# Editing a minibinder against MMS19

A tyrosine, able both to pack and to hydrogen-bond, sits among phenylalanines and charged residues on a mostly helical surface of the target, the MMS19 nucleotide excision repair protein from Actinomycetes.

Target sequence, possibly a single domain: MDRHKWTDLGEGGIALSERIMEFISARDPDRVRELFFLIEEAVVPVNGPMRVGAEAVSACLVQGLLSATPSSRREILYLLFQLAGGVVDTPDSNLVHGVRRELELGFPIYGQIAEVGTSDERLQCIDLLSLCARFNKPCLDRATSLMRRIAEVGDREASTVSVELEDLRRDGYIP

Starting 65-residue minibinder: MTLEEMEIFFKFKKAWRKFKRRVRRGGGEPTRDDMRDYFREFMRDYEDRSDDESDELFDRFFGRR

The predicted pose of the binder on its target:
């Protein structure tokens, strides 16, 4: 979790790194929700551009999936989904490239959660994968392959994958 | 914020991101007023909440202008 120097982000970067570490390991659902909003606002606010620090946060969150609690895992996936949305919605820059790269490193972990996670965690993985599919051709191929495998798990997964594949088709990513 | 309100927030932000993409594909740029209007519609259709209740939640979730 320290591939990025948090001190390069100033005093706010140290606080952010501490919030992320607490968020990943939190077992109290109320504290998880509080930390979620603080982290989201810091790097990927809903009505603003993706902000400096988003790459470091992405790296920490992807790695954090490996040590997440039952209370934090879905919310980590949801933050990664928001960061993937920032990549898709923001003009190319070094920040966008960095965040995309970190999210791509998570593909083996997203696949693992799809296999052994809860249904809610699998559904959140489908949403994340649907956005990652839009990054480039290799991501499209890998994400759609994973989504098709997830669809075999159950009816809710199949329905959700069907919706996301239709969105990708409508947006011109797949025939 | 309650667990129920958190789930509303998550569902709405997912829907809103898809809506923004459609507006941008058509050449527009969605505004905060568009977001408030869309949130009202979302809350009526999926959560059975009044516009007044929806406006209160919107301001709490996304801040006032």
């Amino acid at each position: 979790m320290d591939r990025h120097k948090w001190t390069d982000l100033g005093e706010g970067g140290i606080a952010l790194s501490e919030r992320i570490m607490e968020f990943i390991s939190a077992r109290d659902p109320d504290r998880v929700r509080e930390l979620f909003f603080l982290i989201e606002e810091a790097v990927v606010p809903v009505n603003g551009p993706m902000r400096v620090g988003a790459e470091a946060v992405s790296a920490c969150l992807v790695q954090g999936l490996l040590s997440a609690t039952p209370s934090s895992r879905r919310e980590i996936l949801y933050l990664l989904f928001q960061l993937a949305g920032g990549v898709v919605d923001t003009p190319d820059s070094n920040l966008v490239h960095g965040v995309r790269r970190e999210l791509e490193l998570g593909f083996p972990i997203y696949g693992q959660i799809a296999e052994v996670g809860t249904s809610d965690e699998r559904l959140q993985c489908i949403d994340l994968l649907s956005l990652c599919a839009r990054f480039n051709k290799p991501c499209l191929d890998r994400a759609t392959s994973l989504m098709r495998r997830i669809a075999e798990v159950g009816d809710r997964e199949a329905s959700t994958v069907s919706v996301e594949l239709e969105d990708l088709r409508r947006d011109g990513y797949i025939p | 914020m309650t667990l129920e309100e958190m789930e509303i927030f998550f569902k709405f932000k997912k829907a809103w991101r898809k809506f923004k993409r459609r507006v941008r594909r058509g050449g527009g740029e969605p505004t905060r007023d568009d977001m408030r209007d869309y949130f009202r519609e979302f809350m009526r259709d999926y959560e059975d909440r009044s516009d007044d209740e929806s406006d209160e939640l919107f301001d709490r979730f996304f801040g006032r202008r």

Every structure here, and every gain, loss or tie, is computed rather than measured. Each step edits the incumbent, the best design so far, and edits carry forward only if they improve on it.

## Step 1: K14W and F62N

Problem: Binder Lys14, in helix 1, packs against target Phe81 and salt-bridges Asp127. Binder Phe62, in helix 3, rests on target Val46. Could K14W with F62N weaken the predicted interaction?

Solution: Yes, it likely weakens it. The binder can no longer be placed reliably, so its contacts are unknown and neither edit can be singled out.

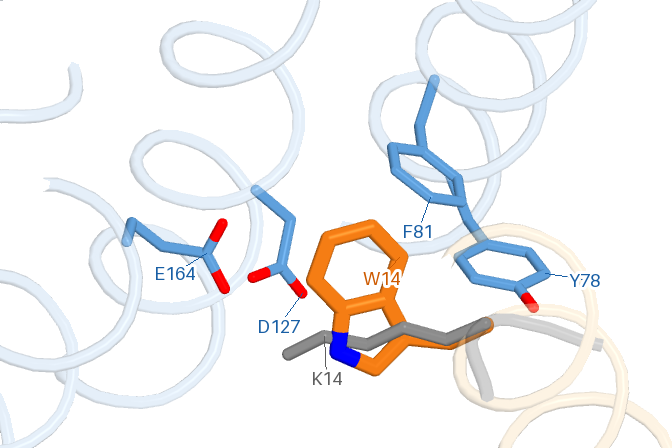
K14W near target Phe81 and Asp127, with the old side chain gray, the new one orange and target residues blue. Only one of the repeated predictions is pictured each time, with dashes for its possible hydrogen bonds; the text goes by what most predictions agree on, which may be fewer bonds.

## Step 2: L3I and F62H

Problem: Binder Leu3, early in helix 1, touches target Arg33, and binder Phe62 touches target Val46. Indicate whether L3I with F62H raises, lowers or preserves predicted binding.

Solution: The pair roughly preserves it. Ile3 only grazes Arg33, while His62 still meets Val46, suggesting that another ring can serve there.

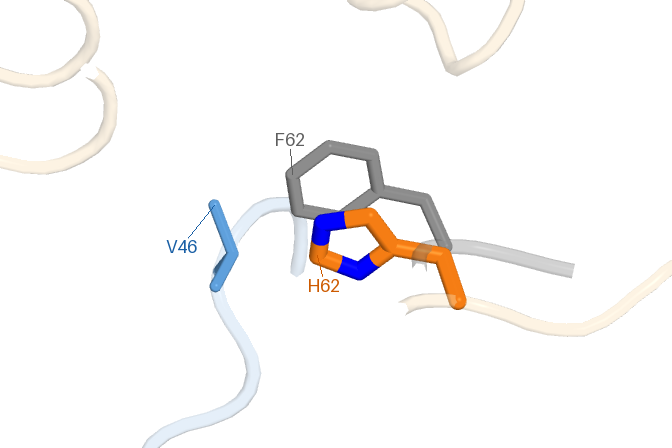
F62H beside target Val46.

## Step 3: R17Q and R25K

Problem: In helix 1, binder Arg17 hydrogen-bonds to target Gln82 and Gly85 and salt-bridges Asp89. Binder Arg25 pairs with target Asp171. Are R17Q and R25K expected to increase affinity?

Solution: No; little change is expected. Gln17 trades those polar contacts for packing against target Phe81, perhaps an even exchange, and Lys25 keeps the bridge.

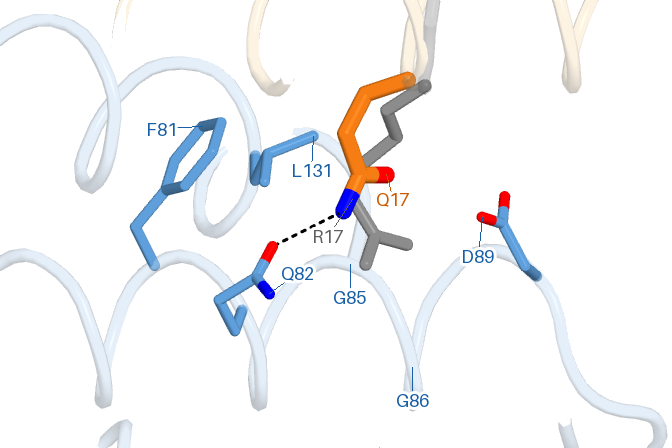
R17Q among target Phe81, Gln82, Gly85 and Asp89.

## Step 4: K18V

Problem: Binder Lys18, in helix 1, salt-bridges target Glu164 and Asp167. Does K18V reduce the binder's modelled hold on the target?

Solution: Yes, the modelled hold is reduced, and no dependable bound arrangement emerges. A short, uncharged valine probably cannot satisfy this acidic patch.

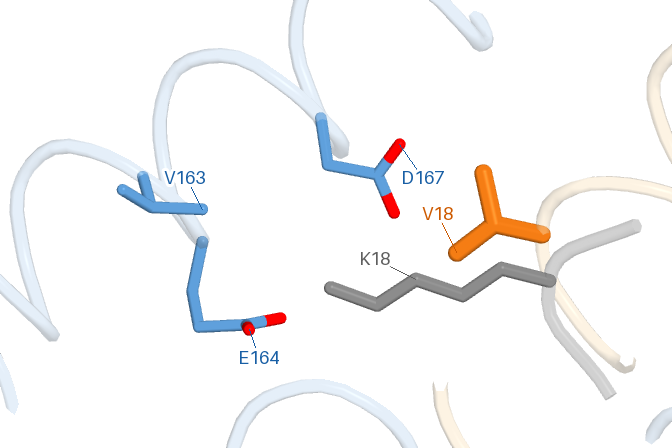
K18V near target Val163, Glu164 and Asp167.

## Step 5: K13V and F61R

Problem: Binder Lys13, in helix 1, pairs with target Glu40 and touches Val46. Binder Phe61, in helix 3, has no lasting target contact. Could K13V with F61R weaken the interaction?

Solution: Unlikely; the pair is predicted to strengthen it and joins the incumbent. Val13 lies against target Val46 and Tyr78, while Arg61 takes over Glu40 and leans on target Phe37. Sharing out the packing and charge pairing may help, though neither edit is tested alone.

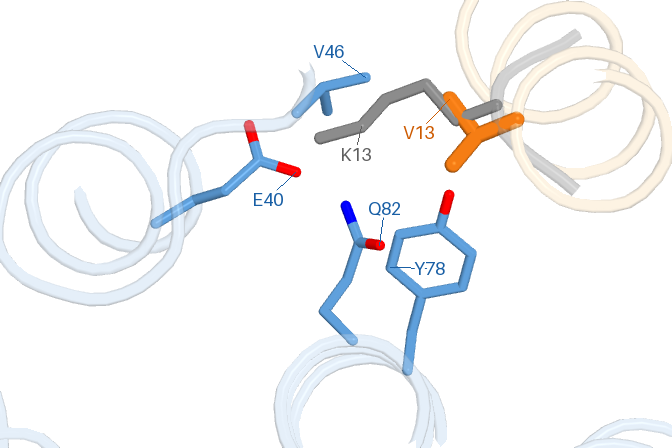
K13V among target Glu40, Val46 and Tyr78.

## Step 6: M6F

Problem: Binder Met6, in helix 1, nestles against target Arg33, Phe36 and Phe37. Indicate whether M6F raises, lowers or preserves computed binding.

Solution: It roughly preserves it, so Met6 stays. The ring also reaches target Glu75 and Tyr78, but the wider contact brings no evident benefit.

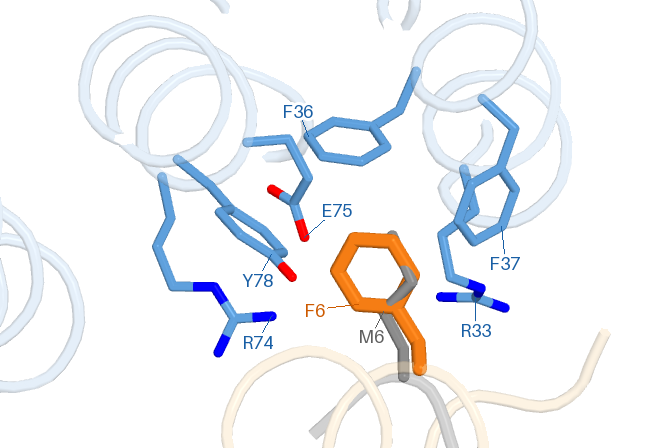
M6F near target Arg33, Phe36, Phe37 and Tyr78.

## Step 7: L3I and R25S

Problem: Binder Leu3 now only brushes target Arg33, and binder Arg25 bridges to target Asp171. Are L3I and R25S expected to increase affinity?

Solution: No; it is expected to stay similar. Ile3 remains marginal and Ser25 loses the bridge, which therefore seems dispensable.

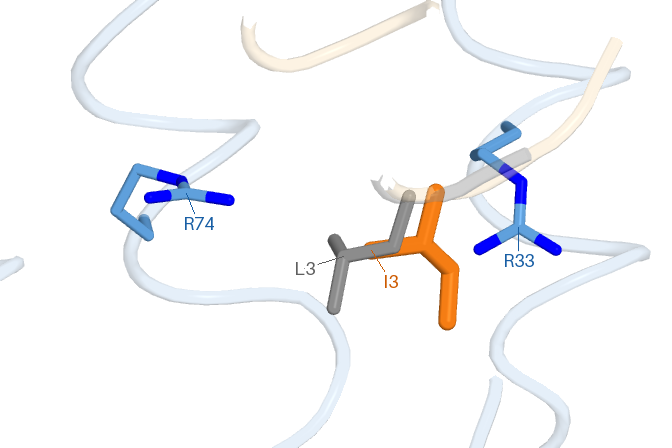
L3I near target Arg33 and Arg74.

## Step 8: R17Q

Problem: Binder Arg17 now touches target Phe81 and Gly85, hydrogen-bonds to Gln82 and pairs with Asp89. Does R17Q alone loosen the predicted hold?

Solution: No, the predicted hold becomes firmer, and the edit is kept. Gln17 retains only Phe81, but binder Phe10 regains a backbone hydrogen bond to target Tyr78, and binder Arg21 no longer crowds target Arg134. Less repulsion may contribute. The tie in step 3 could reflect R25K or the earlier incumbent.

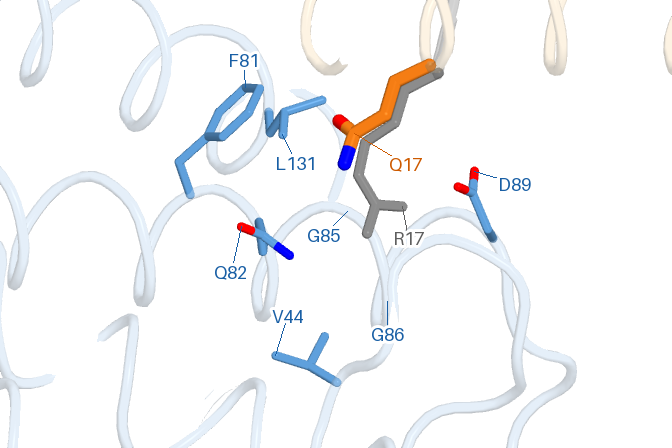
R17Q with target Phe81, Gln82 and Asp89.

## Step 9: M35F and R61K

Problem: Binder Met35, in helix 2, touches target Asn47. Binder Arg61 engages target Phe37 and Glu40. Could M35F with R61K weaken the interaction?

Solution: Unlikely; a stronger interaction is predicted, and both edits carry forward. Lys61 keeps the same partners, Phe35 covers target loop residues Val46 and Asn47, and binder Trp16 settles against Asn47. Better loop packing is a plausible cause, although the edits are not separated.

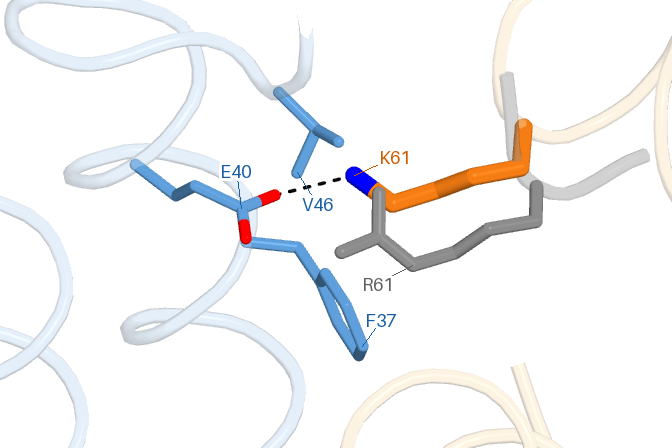
R61K near target Phe37, Glu40 and Val46.

## Step 10: M6F and R24A

Problem: Binder Met6 touches target Arg33, Phe36, Phe37 and Glu75. Binder Arg24, in helix 1, salt-bridges target Asp89. Indicate whether M6F with R24A raises, lowers or preserves predicted binding.

Solution: The pair lowers it sharply. Phe6 keeps the same neighbours, but Ala24 loses Asp89. Since M6F is neutral on an earlier incumbent, the missing bridge is the likelier cause.

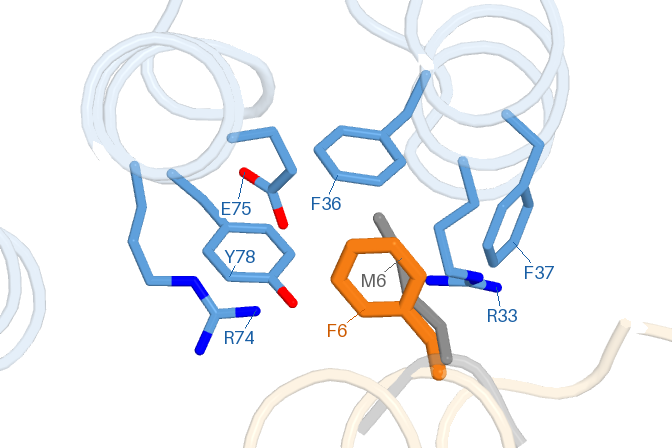
M6F among target Arg33, Phe36, Phe37 and Glu75.

## Step 11: F9L and F10K

Problem: In helix 1, binder Phe9 skims target Tyr78, while binder Phe10 lies against target Phe36, Arg74, Glu75 and Tyr78. Are F9L and F10K expected to increase affinity?

Solution: Yes, an increase is expected, and both enter the incumbent. Leu9 meets target Phe37. Lys10 keeps Tyr78 and salt-bridges Glu75, despite the positive Arg74 nearby. The new packing, the charge pairing or both may be responsible.

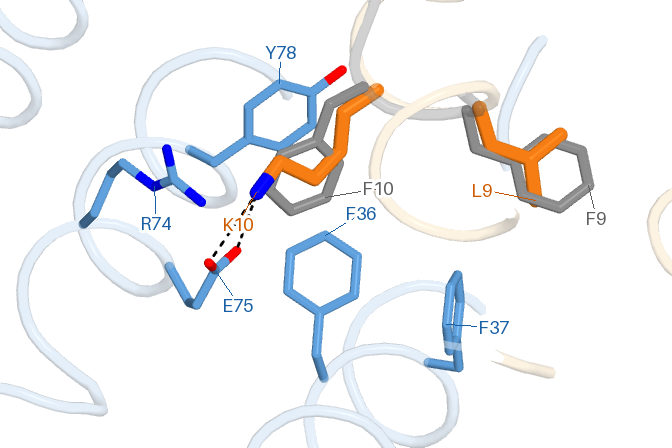
F10K and F9L near target Phe37, Arg74, Glu75 and Tyr78.

## Step 12: R24Y and F62W

Problem: Binder Arg24 pairs with target Asp89, and binder Phe62 rests on target Val46. Do R24Y and F62W reduce the computed hold?

Solution: Yes, the computed hold is greatly reduced. Tyr24 loses Asp89, echoing step 10 and suggesting that the charge matters. Trp62 keeps Val46, but binder Trp16 parts from target Asn47, so the bulkier ring may share the blame.

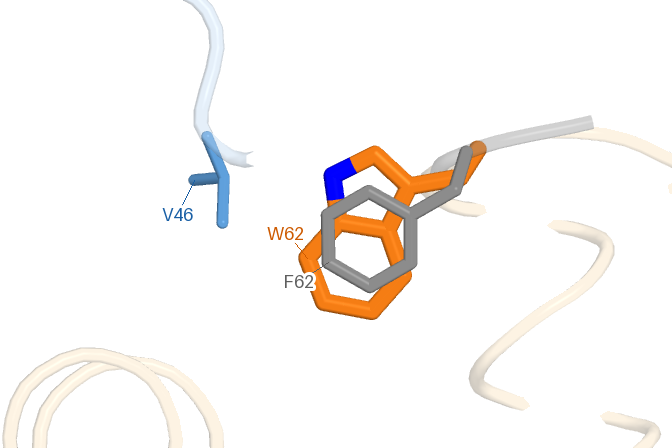
F62W beside target Val46.

## Step 13: F35E

Problem: Binder Phe35 covers target Val46 and Asn47. Could F35E weaken the interaction?

Solution: Yes, a much weaker interaction is predicted. Glu35 hydrogen-bonds to Asn47, but neither it nor binder Trp16 packs against the loop. A polar bond apparently cannot replace that nonpolar cover.

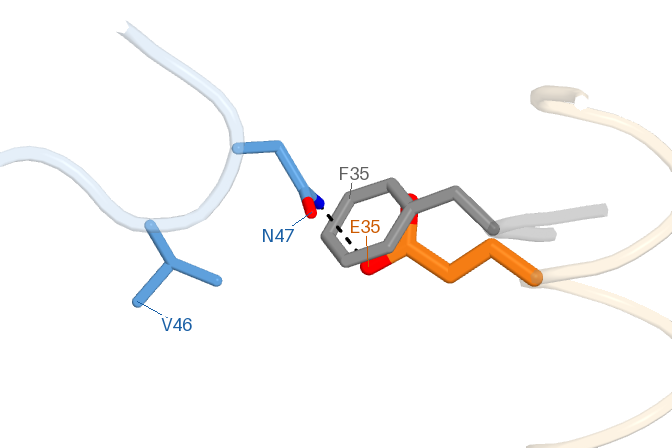
F35E beside target Val46 and Asn47.

## Step 14: M1Q and K10R

Problem: At the binder's tip, Met1 touches target Phe37 and makes a backbone hydrogen bond to Arg33. Binder Lys10 engages target Glu75 and Tyr78. Indicate whether M1Q with K10R raises, lowers or preserves modelled binding.

Solution: The pair lowers it. Gln1 keeps Phe37 and Arg10 keeps the Glu75 bridge, but the backbone hydrogen bonds to Arg33 and Tyr78 disappear. Binder Lys14 also loses target Tyr78 and Gln124, hinting that helix 1 sits less well.

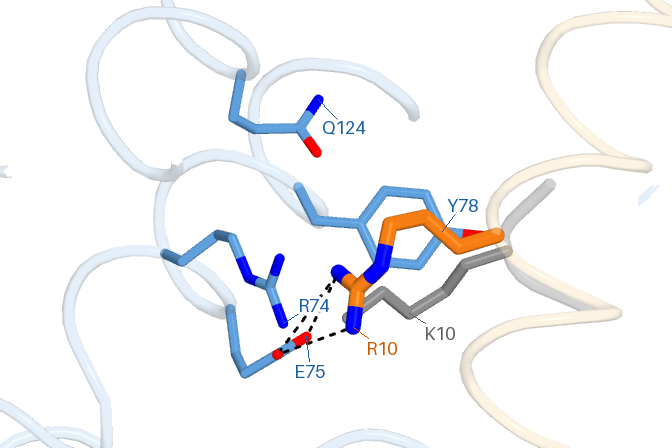
K10R near target Arg74, Glu75, Tyr78 and Gln124.

## Step 15: L3F and Q17N

Problem: Binder Leu3 grazes target Arg33, and binder Gln17 leans on target Phe81. Are L3F and Q17N expected to increase affinity?

Solution: No; a decrease is expected. Phe3 stays peripheral, Asn17 seems too short to reach Phe81, and binder Lys20 and Arg24 lose their bridges to target Asp89. Either edit could contribute.

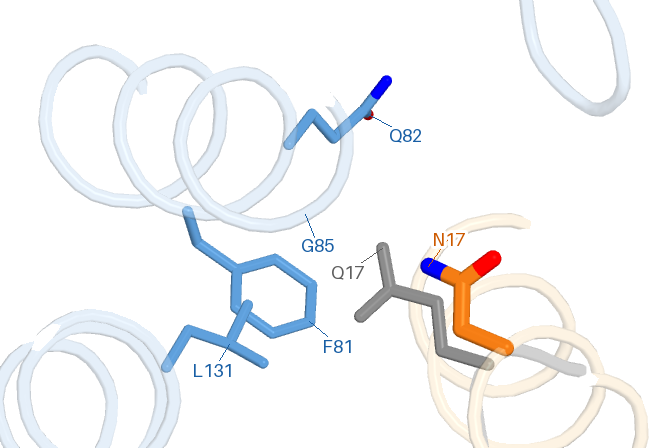
Q17N near target Phe81, Gln82 and Gly85.

## Step 16: K18W and K20L

Problem: Binder Lys18 pairs with target Glu164 and Asp167, and binder Lys20, also in helix 1, with target Asp89. Do K18W and K20L loosen the predicted hold?

Solution: Yes, the predicted hold is far weaker. Trp18 hydrogen-bonds to Asp167, and Leu20 scarcely reaches Asp89. Removing positive charge opposite both acidic patches probably explains the drop.

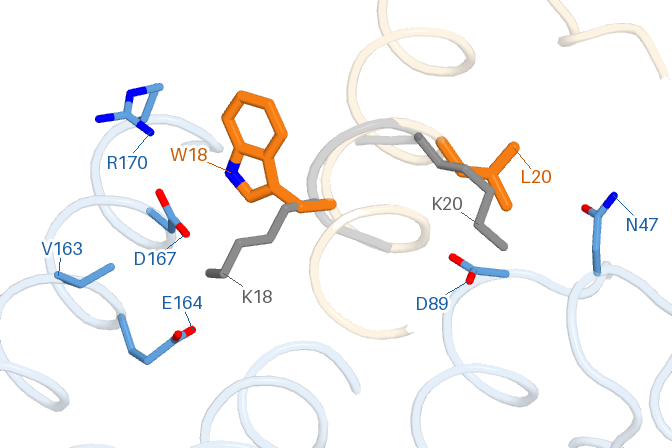
K18W and K20L near target Asp89, Glu164 and Asp167.

## Step 17: K20Y

Problem: Binder Lys20 salt-bridges target Asp89. Could K20Y weaken the modelled interaction?

Solution: Yes, it likely weakens it. Tyr20 lies against Asp89 without offsetting its charge, and binder Trp16 loses its hydrogen bond to target Asn47. A new bridge from binder Arg21 to Asp89 apparently fails to compensate.

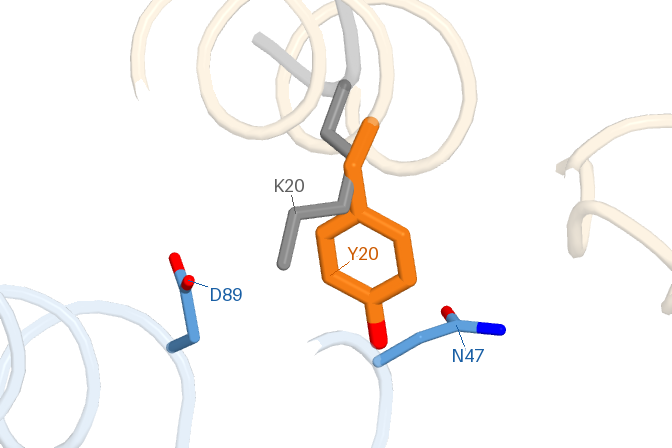
K20Y near target Asn47 and Asp89.

## What this target wants

The best design emerges from step 11 and is predicted to bind far better than the start. It carries F9L, F10K, K13V, R17Q, M35F and F61K, the last by way of arginine.

Final sequence: MTLEEMEILKKFVKAWQKFKRRVRRGGGEPTRDDFRDYFREFMRDYEDRSDDESDELFDRKFGRR

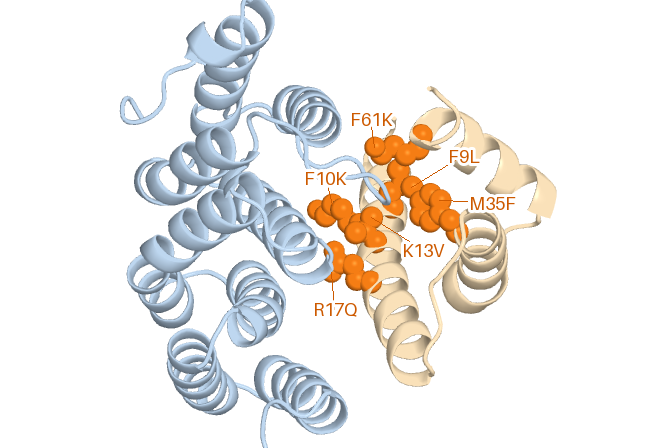
The final complex, with the target pale blue, the binder pale orange and side chains that differ from the start as orange spheres.

The predictions favor positive binder side chains facing the target's acids: Lys18 at Glu164 and Asp167, and Lys20 and Arg24 at Asp89. With less direct support, they also favor Lys10 at Glu75, Lys14 at Asp127 and Lys61 at Glu40.

For packing, they favor binder Phe35 and Val13 against target Val46, with a ring probably useful at binder position 62. Binder Met6 and Leu9 suit target Phe37, and binder Gln17 suits target Phe81. Binder positions 3 and 25 appear more tolerant.

The predictions argue against an acid at binder position 35, against uncharged replacements at 18, 20 and probably 24, and, more tentatively, against shortening Gln17.